# Side-chain substitutions in a minibinder against an Agromyces DUF7882 protein

The surface covered by the binder was formed mainly by two helical stretches of the target, a DUF7882 domain-containing protein from Agromyces, and a neighbouring loop. It offered nonpolar side chains interspersed with charged ones, notably arginines. The binder was a helical miniprotein of 71 residues.

Target sequence: MGTLHVGRITRIDLPDIVLAHVHAVVIAKLRIHEPVLVGWISPEGHRDEVLVHPTMPVVVNYDADDRIGLVRDWLERLMRSANGVGGLQLTPEAIEELAAIGGTRVDAGAPAPAS

Starting binder sequence: MTEEELKILYSKISLLVGLVFMDYPEIAKEYAKEALKKLKKIKDPKLKEKFKKIVDKAIEDMKEYYKIYFN

This is the structural model for those sequences.
């Protein structure tokens, strides 16, 4: 498990593989000077959202020692969400789906079977 | 290009920028190749310029930091 920190007050716990992909997507948005809306379900069951602005610090902490491989299909799915209505929604269902698929740690440039 | 195709391209161009910044140059190279081909197909000149500006910056960074060149 790793953690996404946004500013001083937002903390979102994510599996390392999910965290790596979310981090890449957030950085992509911030590097093109676009805020990204990020939503999740709090431990208390509430729907929380943060608008991540390019001026805000974003910190990640990983459990893993090695660089986490990225999967192209995950990146593209998450980026489509980040660029779309409602922003990047990290529901428990979305996280479970990504974590189950991400049992394979490969760079997104590795051969994908879908194509 | 259809509206859906433009949305997909924008997502891939956005990813290209992030991947270069986060030190994933081999994955970024794949996205850059695709983006360069598809930019030529954008009819709307304002949208084409917006997308091209993003891609050009990423390609310049790839040249500077990874010595990766295109065409």
């Amino acid at each position: 498990m790793g953690t996404l920190h946004v500013g001083r007050i937002t903390r979102i716990d994510l599996p390392d593989i999910v965290l790596a992909h979310v981090h890449a997507v957030v950085i992509a948005k911030l590097r093109i000077h676009e805020p990204v809306l990020v939503g999740w379900i709090s431990p208390e069951g509430h729907r929380d959202e943060v608008l991540v602005h390019p001026t805000m610090p974003v910190v990640v902490n990983y459990d893993a020692d090695d660089r986490i491989g990225l999967v192209r299909d995950w990146l593209e799915r998450l980026m489509r969400s980040a660029n779309g209505v409602g922003g990047l929604q990290l529901t428990p269902e979305a996280i479970e789906e990504l974590a189950a698929i991400g049992g394979t740690r490969v760079d997104a440039g590795a051969p994908a079977p879908a194509s | 290009m259809t509206e859906e195709e433009l949305k997909i391209l924008y997502s891939k161009i956005s990813l290209l920028v992030g991947l270069v910044f986060m030190d994933y140059p081999e994955i970024a190279k794949e996205y850059a190749k695709e983006a360069l081909k598809k930019l030529k197909k954008i009819k709307d000149p304002k949208l084409k310029e917006k997308f091209k500006k993003i891609v050009d910056k990423a390609i310049e960074d790839m040249k500077e930091y990874y010595k990766i060149y295109f065409n």

The structures and binding effects described here, however plausible, were computed and not measured. Each design was compared with the baseline, the best design up to that point. Residues belong to the binder unless attributed to the target.

## 1. M22F and D23Y

M22, in helix 1, lay against target H23, A24 and I27, while D23, in the following loop, formed a salt bridge with target R67. Both also made backbone hydrogen bonds to that arginine. The model indicated essentially unaltered binding. F22 kept the nonpolar contacts and Y23 reached target P111. The bonds to target R67 disappeared, perhaps offset by a new salt bridge between E30 and target R72.

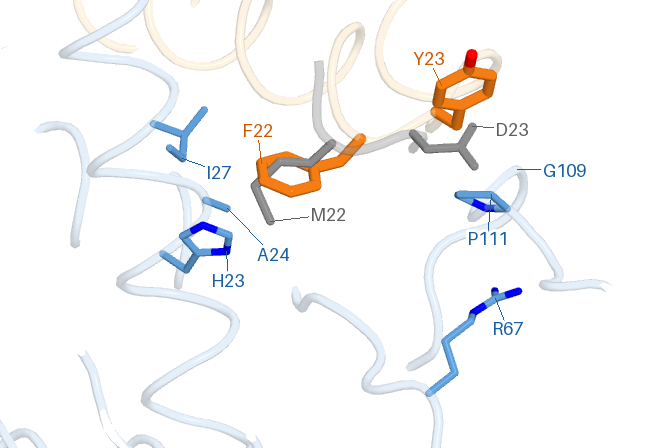
M22F and D23Y near target H23, A24, I27, R67 and P111, with old side chains gray, new ones orange and target residues blue. Throughout, dashed lines are the polar contacts of just the one model drawn; the discussion ignores those that don't recur across predictions.

## 2. I8F and L15R

In helix 1, I8 grazed target R80, and L15 rested on target L75, E76 and M79. Grafting both substitutions onto the baseline greatly loosened its predicted grip. No reliable pose emerged. Burying a charge against leucine and methionine was a plausible cause, although I8F may have contributed.

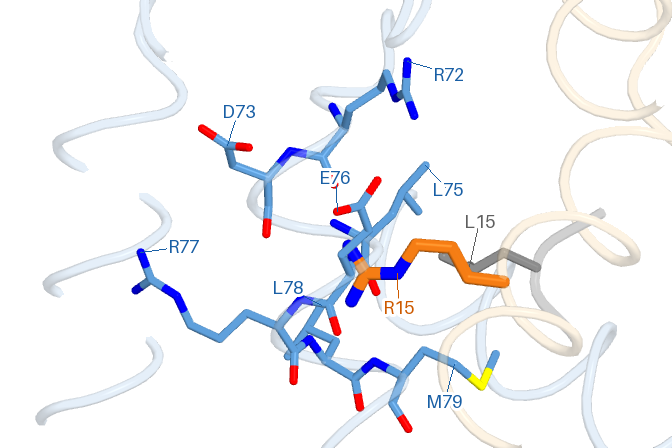
L15R, superposed on the baseline pose, with target L75, E76 and M79.

## 3. E4K and L15Y

E4 had no stable partner, whereas L15 occupied the patch around target L75 and M79. With both substituted, the interaction was expected to weaken sharply. The binder could not be placed with confidence. Tyrosine may have been too bulky for the patch, but its effect was not separated from the charge reversal.

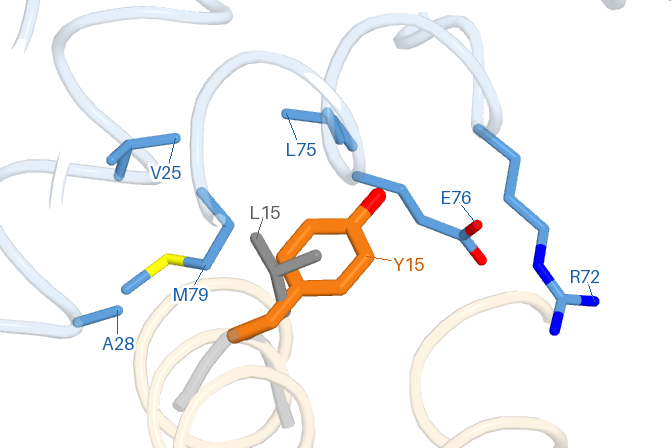
L15Y among target V25, A28, L75, E76 and M79.

## 4. F21L and Y24W

F21 leaned on target I27 and R31. The loop residue Y24 touched target R67 and L70 and hydrogen-bonded to the backbone of target I68. Against the baseline, this variant was predicted to bind about equally well. W24 additionally reached target G69 and V106 to A108, and E30 paired with target R72. These gains perhaps balanced the loss of the hydrogen bond, the D23 salt bridge and position 21's contact with target R31.

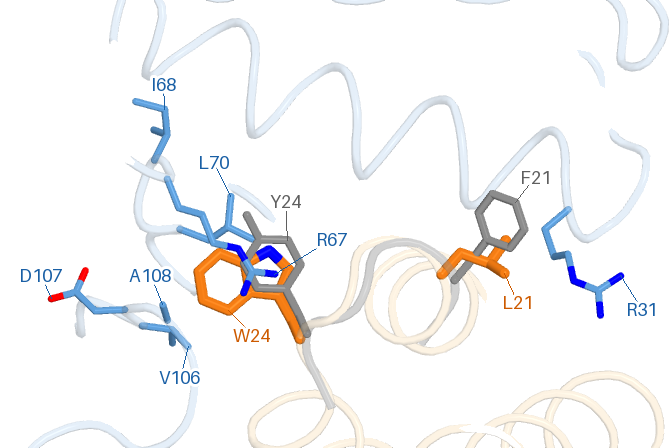
F21L and Y24W with target R31, R67, I68, L70 and V106 to A108.

## 5. E34D

E34, in helix 2, formed a salt bridge with target R72. Modelling of E34D showed little change in binding. The shorter aspartate made no lasting contact, suggesting that this bridge contributed little.

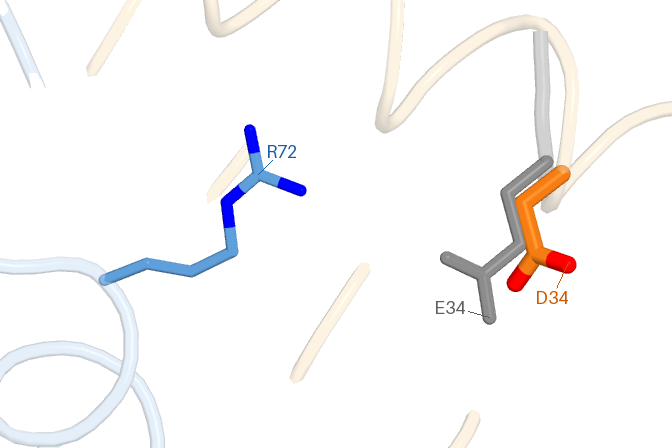
E34D beside target R72.

## 6. M22F

M22, which covered target H23, A24 and I27, was here replaced alone. The substitution left the computed grip much as it was. F22 exchanged target I27 for L70, and D23 lost its salt bridge. The site evidently accommodated an aromatic ring without rewarding it.

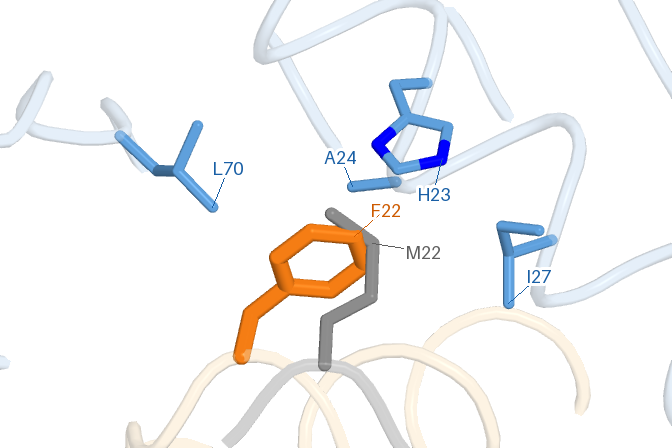
M22F with target H23, A24, I27 and L70.

## 7. K12A

K12, in helix 1, only brushed target E76. On truncation to alanine, the association was predicted to weaken severely. No dependable pose was found. So light a contact did not explain the result, although longer-range attraction to the glutamate may have mattered.

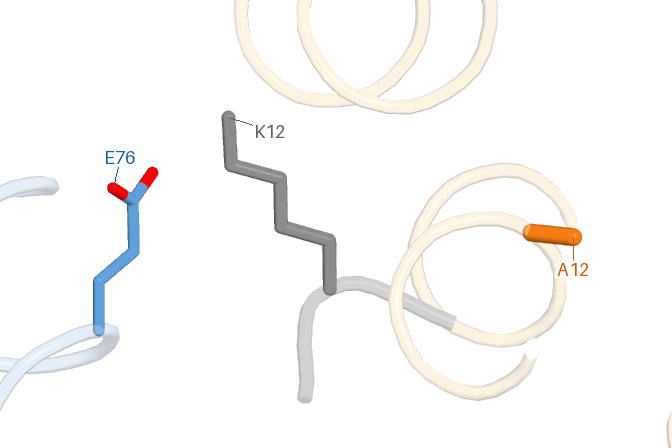
K12A, superposed on the baseline pose, near target E76.

## 8. S11Q and G18R

S11 touched target M79 and R80 and hydrogen-bonded to target N83. G18, further along helix 1, lightly met target A24, I27 and A28. Relative to the baseline, this variant was predicted to be a far weaker binder. Its placement was uncertain. Arginine probably lacked room where glycine had let the helices approach closely, though S11Q was not tested separately.

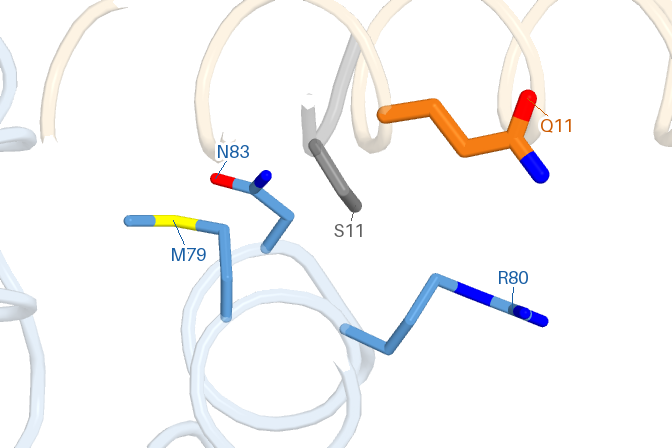
S11Q, superposed on the baseline pose, with target M79, R80 and N83.

## 9. G18P

G18, facing target A24, I27 and A28, was replaced by proline. The calculation pointed to impaired binding. It gave no trustworthy pose. Proline adds bulk and interrupts helical hydrogen bonding, and either could have disturbed this close approach.

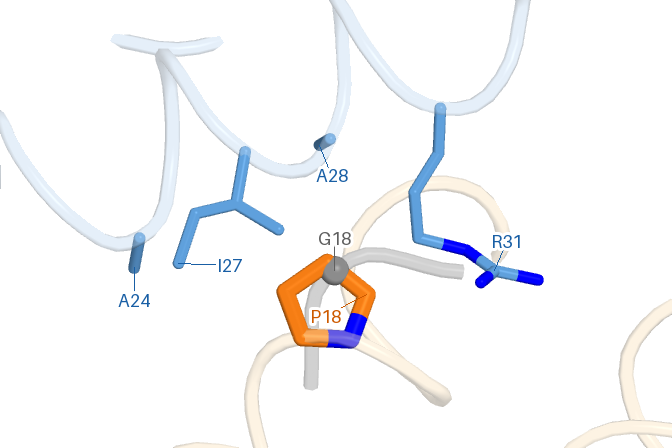
G18P opposite target A24, I27, A28 and R31.

## 10. D23W

D23 held target R67 through both its charge and its backbone. Introducing tryptophan scarcely altered the modelled grip. W23 kept the backbone hydrogen bond and lay against the arginine, while E30 paired with target R72. As in design 1, the negative charge at position 23 appeared dispensable.

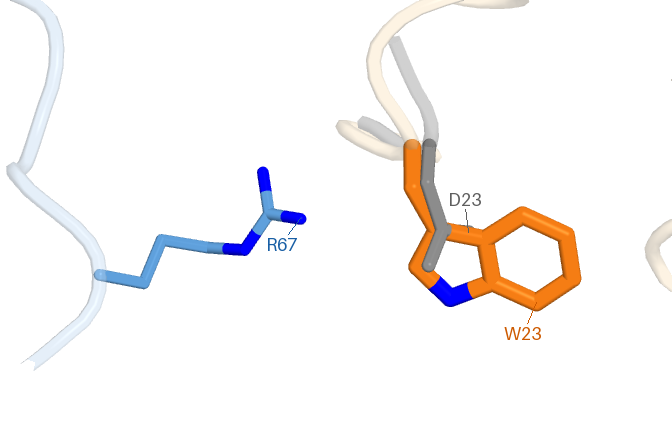
D23W beside target R67.

## 11. S14A

S14, in helix 1, contacted target M79. With alanine in its place, the interaction was expected to strengthen, and S14A entered the baseline. A14 nestled against target A28 and I32, where a small, nonpolar, helix-favouring residue plausibly fitted better than serine. Y10 lost contact with target E34, and V17 with target I32. E30 gained its bridge to target R72, but that had also appeared in designs with no predicted gain.

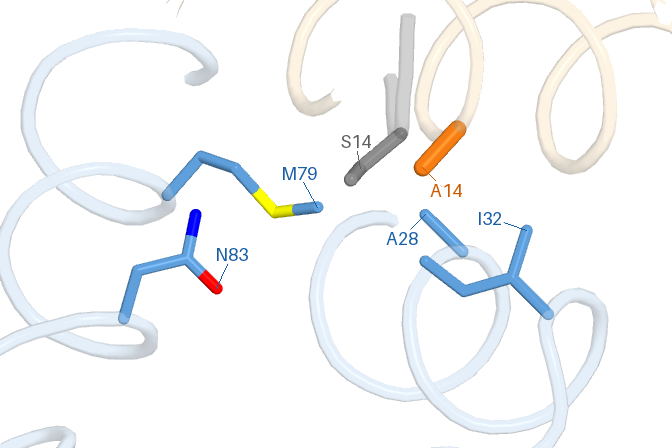
S14A among target A28, I32, M79 and N83.

## 12. Y10K

Y10, in helix 1, now rested on target I32. Compared with the baseline, the lysine variant was probably an equally good binder, and it was not retained. K10 formed a salt bridge with target E34, apparently a fair exchange for the lost packing.

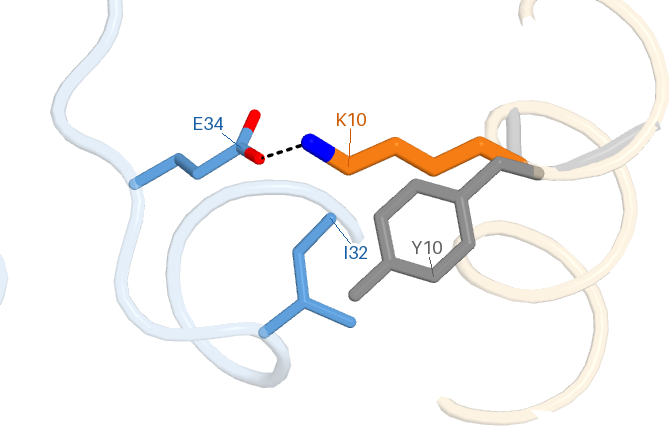
Y10K with target I32 and E34.

## 13. K7Q and M22L

K7 had no persistent target contact, and M22 lay on target H23, A24 and I27. The model returned improved binding, so both substitutions were carried forward. Q7 stayed unengaged, and L22 packed against the same residues as methionine. The contacts did not explain the gain. Leucine's lower flexibility or the removal of a positive charge near an arginine-rich surface might have helped.

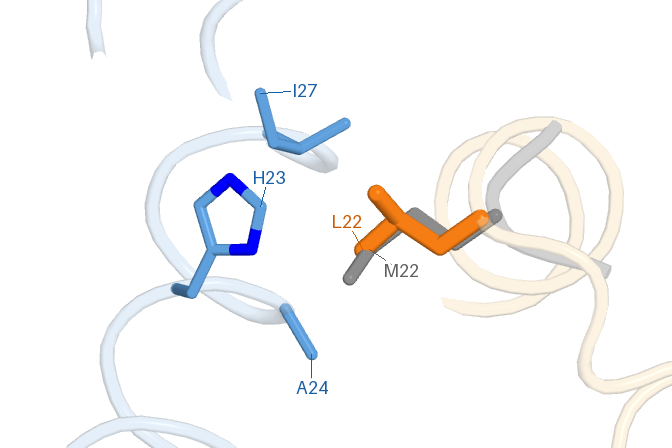
M22L against target H23, A24 and I27.

## 14. E30K and Y31F

In helix 2, E30 paired with target R72, while Y31 lay against target R72 and E76 and hydrogen-bonded to the latter. Together the substitutions loosened the predicted grip. K30 hardly reached the arginine, and F31 kept its packing but lacked the bonding hydroxyl. E34 also came close to the like-charged target E76. Either lost polar interaction could have been responsible.

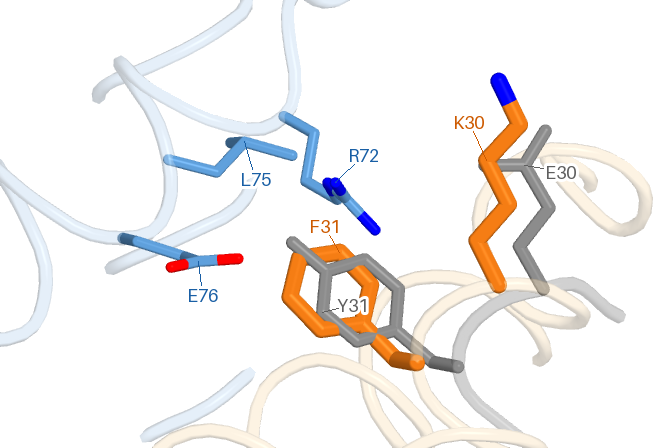
E30K and Y31F with target R72, L75 and E76.

## 15. Y24E

Y24 spanned target R67 and L70 and bonded to the backbone of target I68. After the change to glutamate, the association was expected to weaken. E24 still touched target L70 and formed a salt bridge with target R67, but D23 lost its own, and the bond to target I68 vanished. Since tryptophan had been tolerated without that bond, loss of the aromatic surface was the likelier cause.

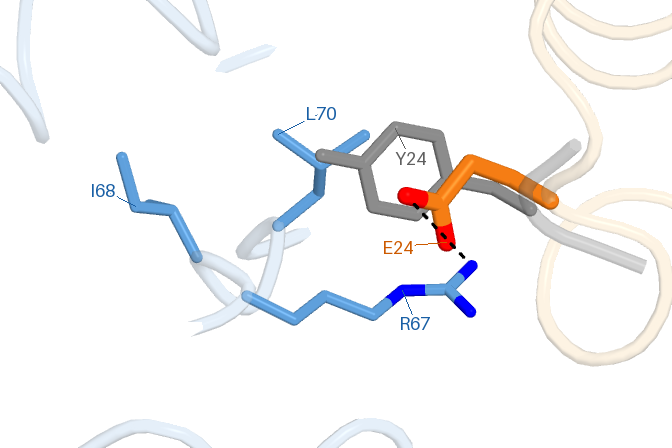
Y24E beside target R67, I68 and L70.

## 16. F21G and L22Y

F21 covered target I27 and R31, and L22 covered target H23, A24 and I27. Versus the baseline, this variant was probably the weaker binder. G21 made no stable contact, and Y22 hydrogen-bonded to target H23 but left target I27. L19 also lost target L75, and D23 its salt bridge. New hydrogen bonds from Y10 and V17 apparently could not replace this packing, and glycine may also have destabilised the helix.

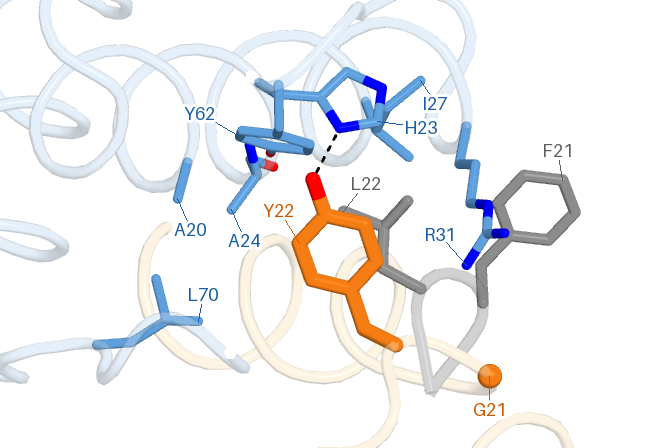
F21G and L22Y near target H23, A24, I27 and R31.

## 17. A14S and L15E

A14 sat against target A28 and I32, and L15 against target L75, E76 and M79. The computed result was severely impaired binding. No credible pose remained. Serine had allowed a pose in the starting design, so suspicion fell mainly on E15, which put a negative charge on a nonpolar patch beside target E76.

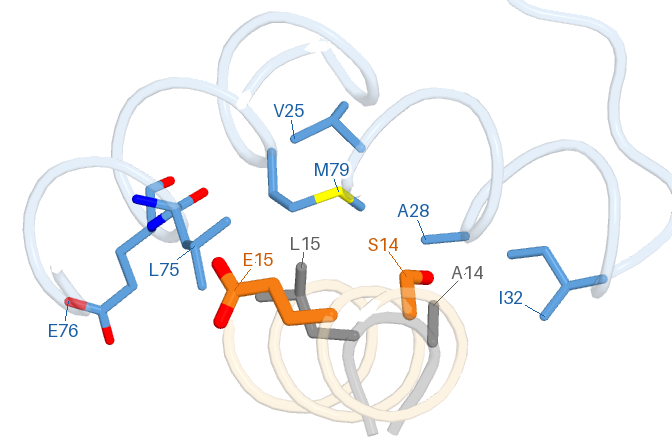
A14S and L15E with target A28, I32, L75, E76 and M79.

## 18. L22P and Y31D

L22 contacted target H23, A24 and I27, while Y31 engaged target R72 and E76. Adding this pair to the baseline drastically loosened the modelled grip. The binder's position became unreliable. Proline could have distorted the end of helix 1, and aspartate could have repelled target E76, but their effects were not separable.

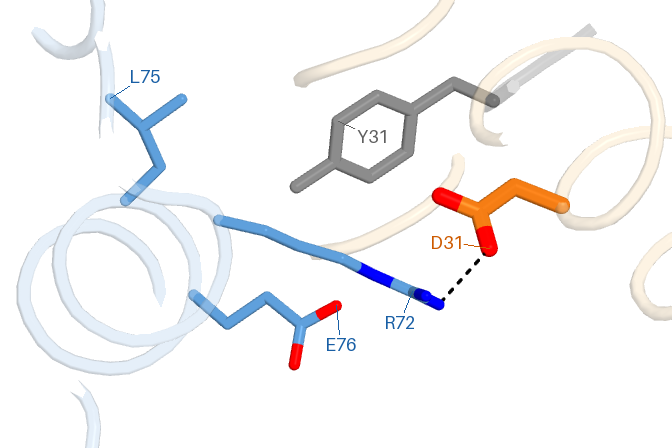
Y31D with target R72, L75 and E76.

## 19. Y10K and S11E

Y10 touched target I32, and S11 hydrogen-bonded to target N83. With both substitutions applied, the interaction was predicted to strengthen, and both were kept. K10 had no steady partner. E11 preserved the hydrogen bond, packed against target M79 and R80, and formed a salt bridge with that arginine, as did E4. Y10K alone had been neutral on an earlier baseline, which made S11E the likelier source of the gain.

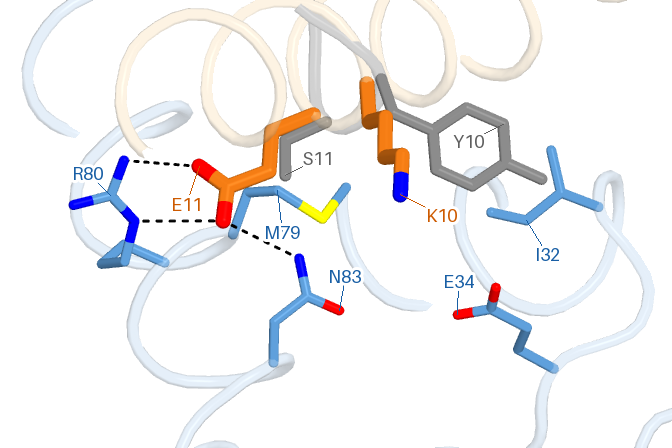
Y10K and S11E with target I32, E34, M79, R80 and N83.

## The resulting design and the target's preferences

Design 19 was the best overall, carrying K7Q, Y10K, S11E, S14A and M22L. It was predicted to bind far better than the starting design, with a confidently modelled interface.

Final binder sequence: MTEEELQILKEKIALLVGLVFLDYPEIAKEYAKEALKKLKKIKDPKLKEKFKKIVDKAIEDMKEYYKIYFN

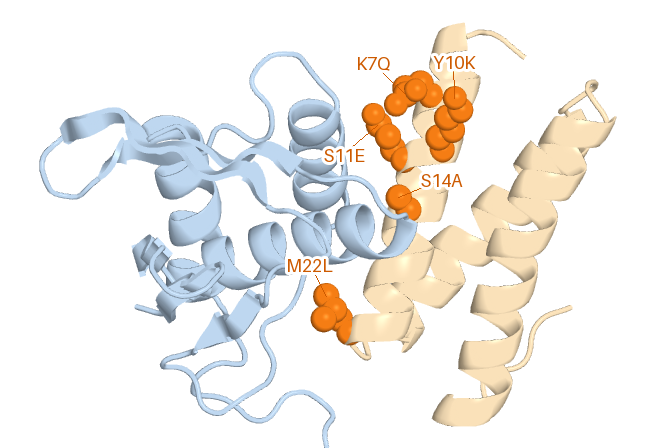
The final complex, with the target pale blue, the binder pale orange and side chains differing from the start as orange spheres.

The predictions favoured a largely nonpolar face on helix 1: alanine at position 14 against target I32, leucine at 15 on target L75 and M79, glycine at 18, and hydrophobic residues at 21 and 22 around target I27. Around this core they favoured an aromatic residue at 24 on target R67 and L70, and tyrosine at 31 beside target E76. Glutamates at 11 and 30 suited target R80 and R72, respectively, and lysine at 12 was best retained, for reasons that remained unclear. Positions 10, 23 and 34 tolerated the replacements tried.

The models argued against charged or aromatic residues at 15, arginine at 18, proline at 18 or 22, glycine at 21, lysine at 30 and acidic residues at 24 or 31. Most of these warnings came from paired substitutions and were less certain than those against K12A, G18P and Y24E, each of which was examined alone.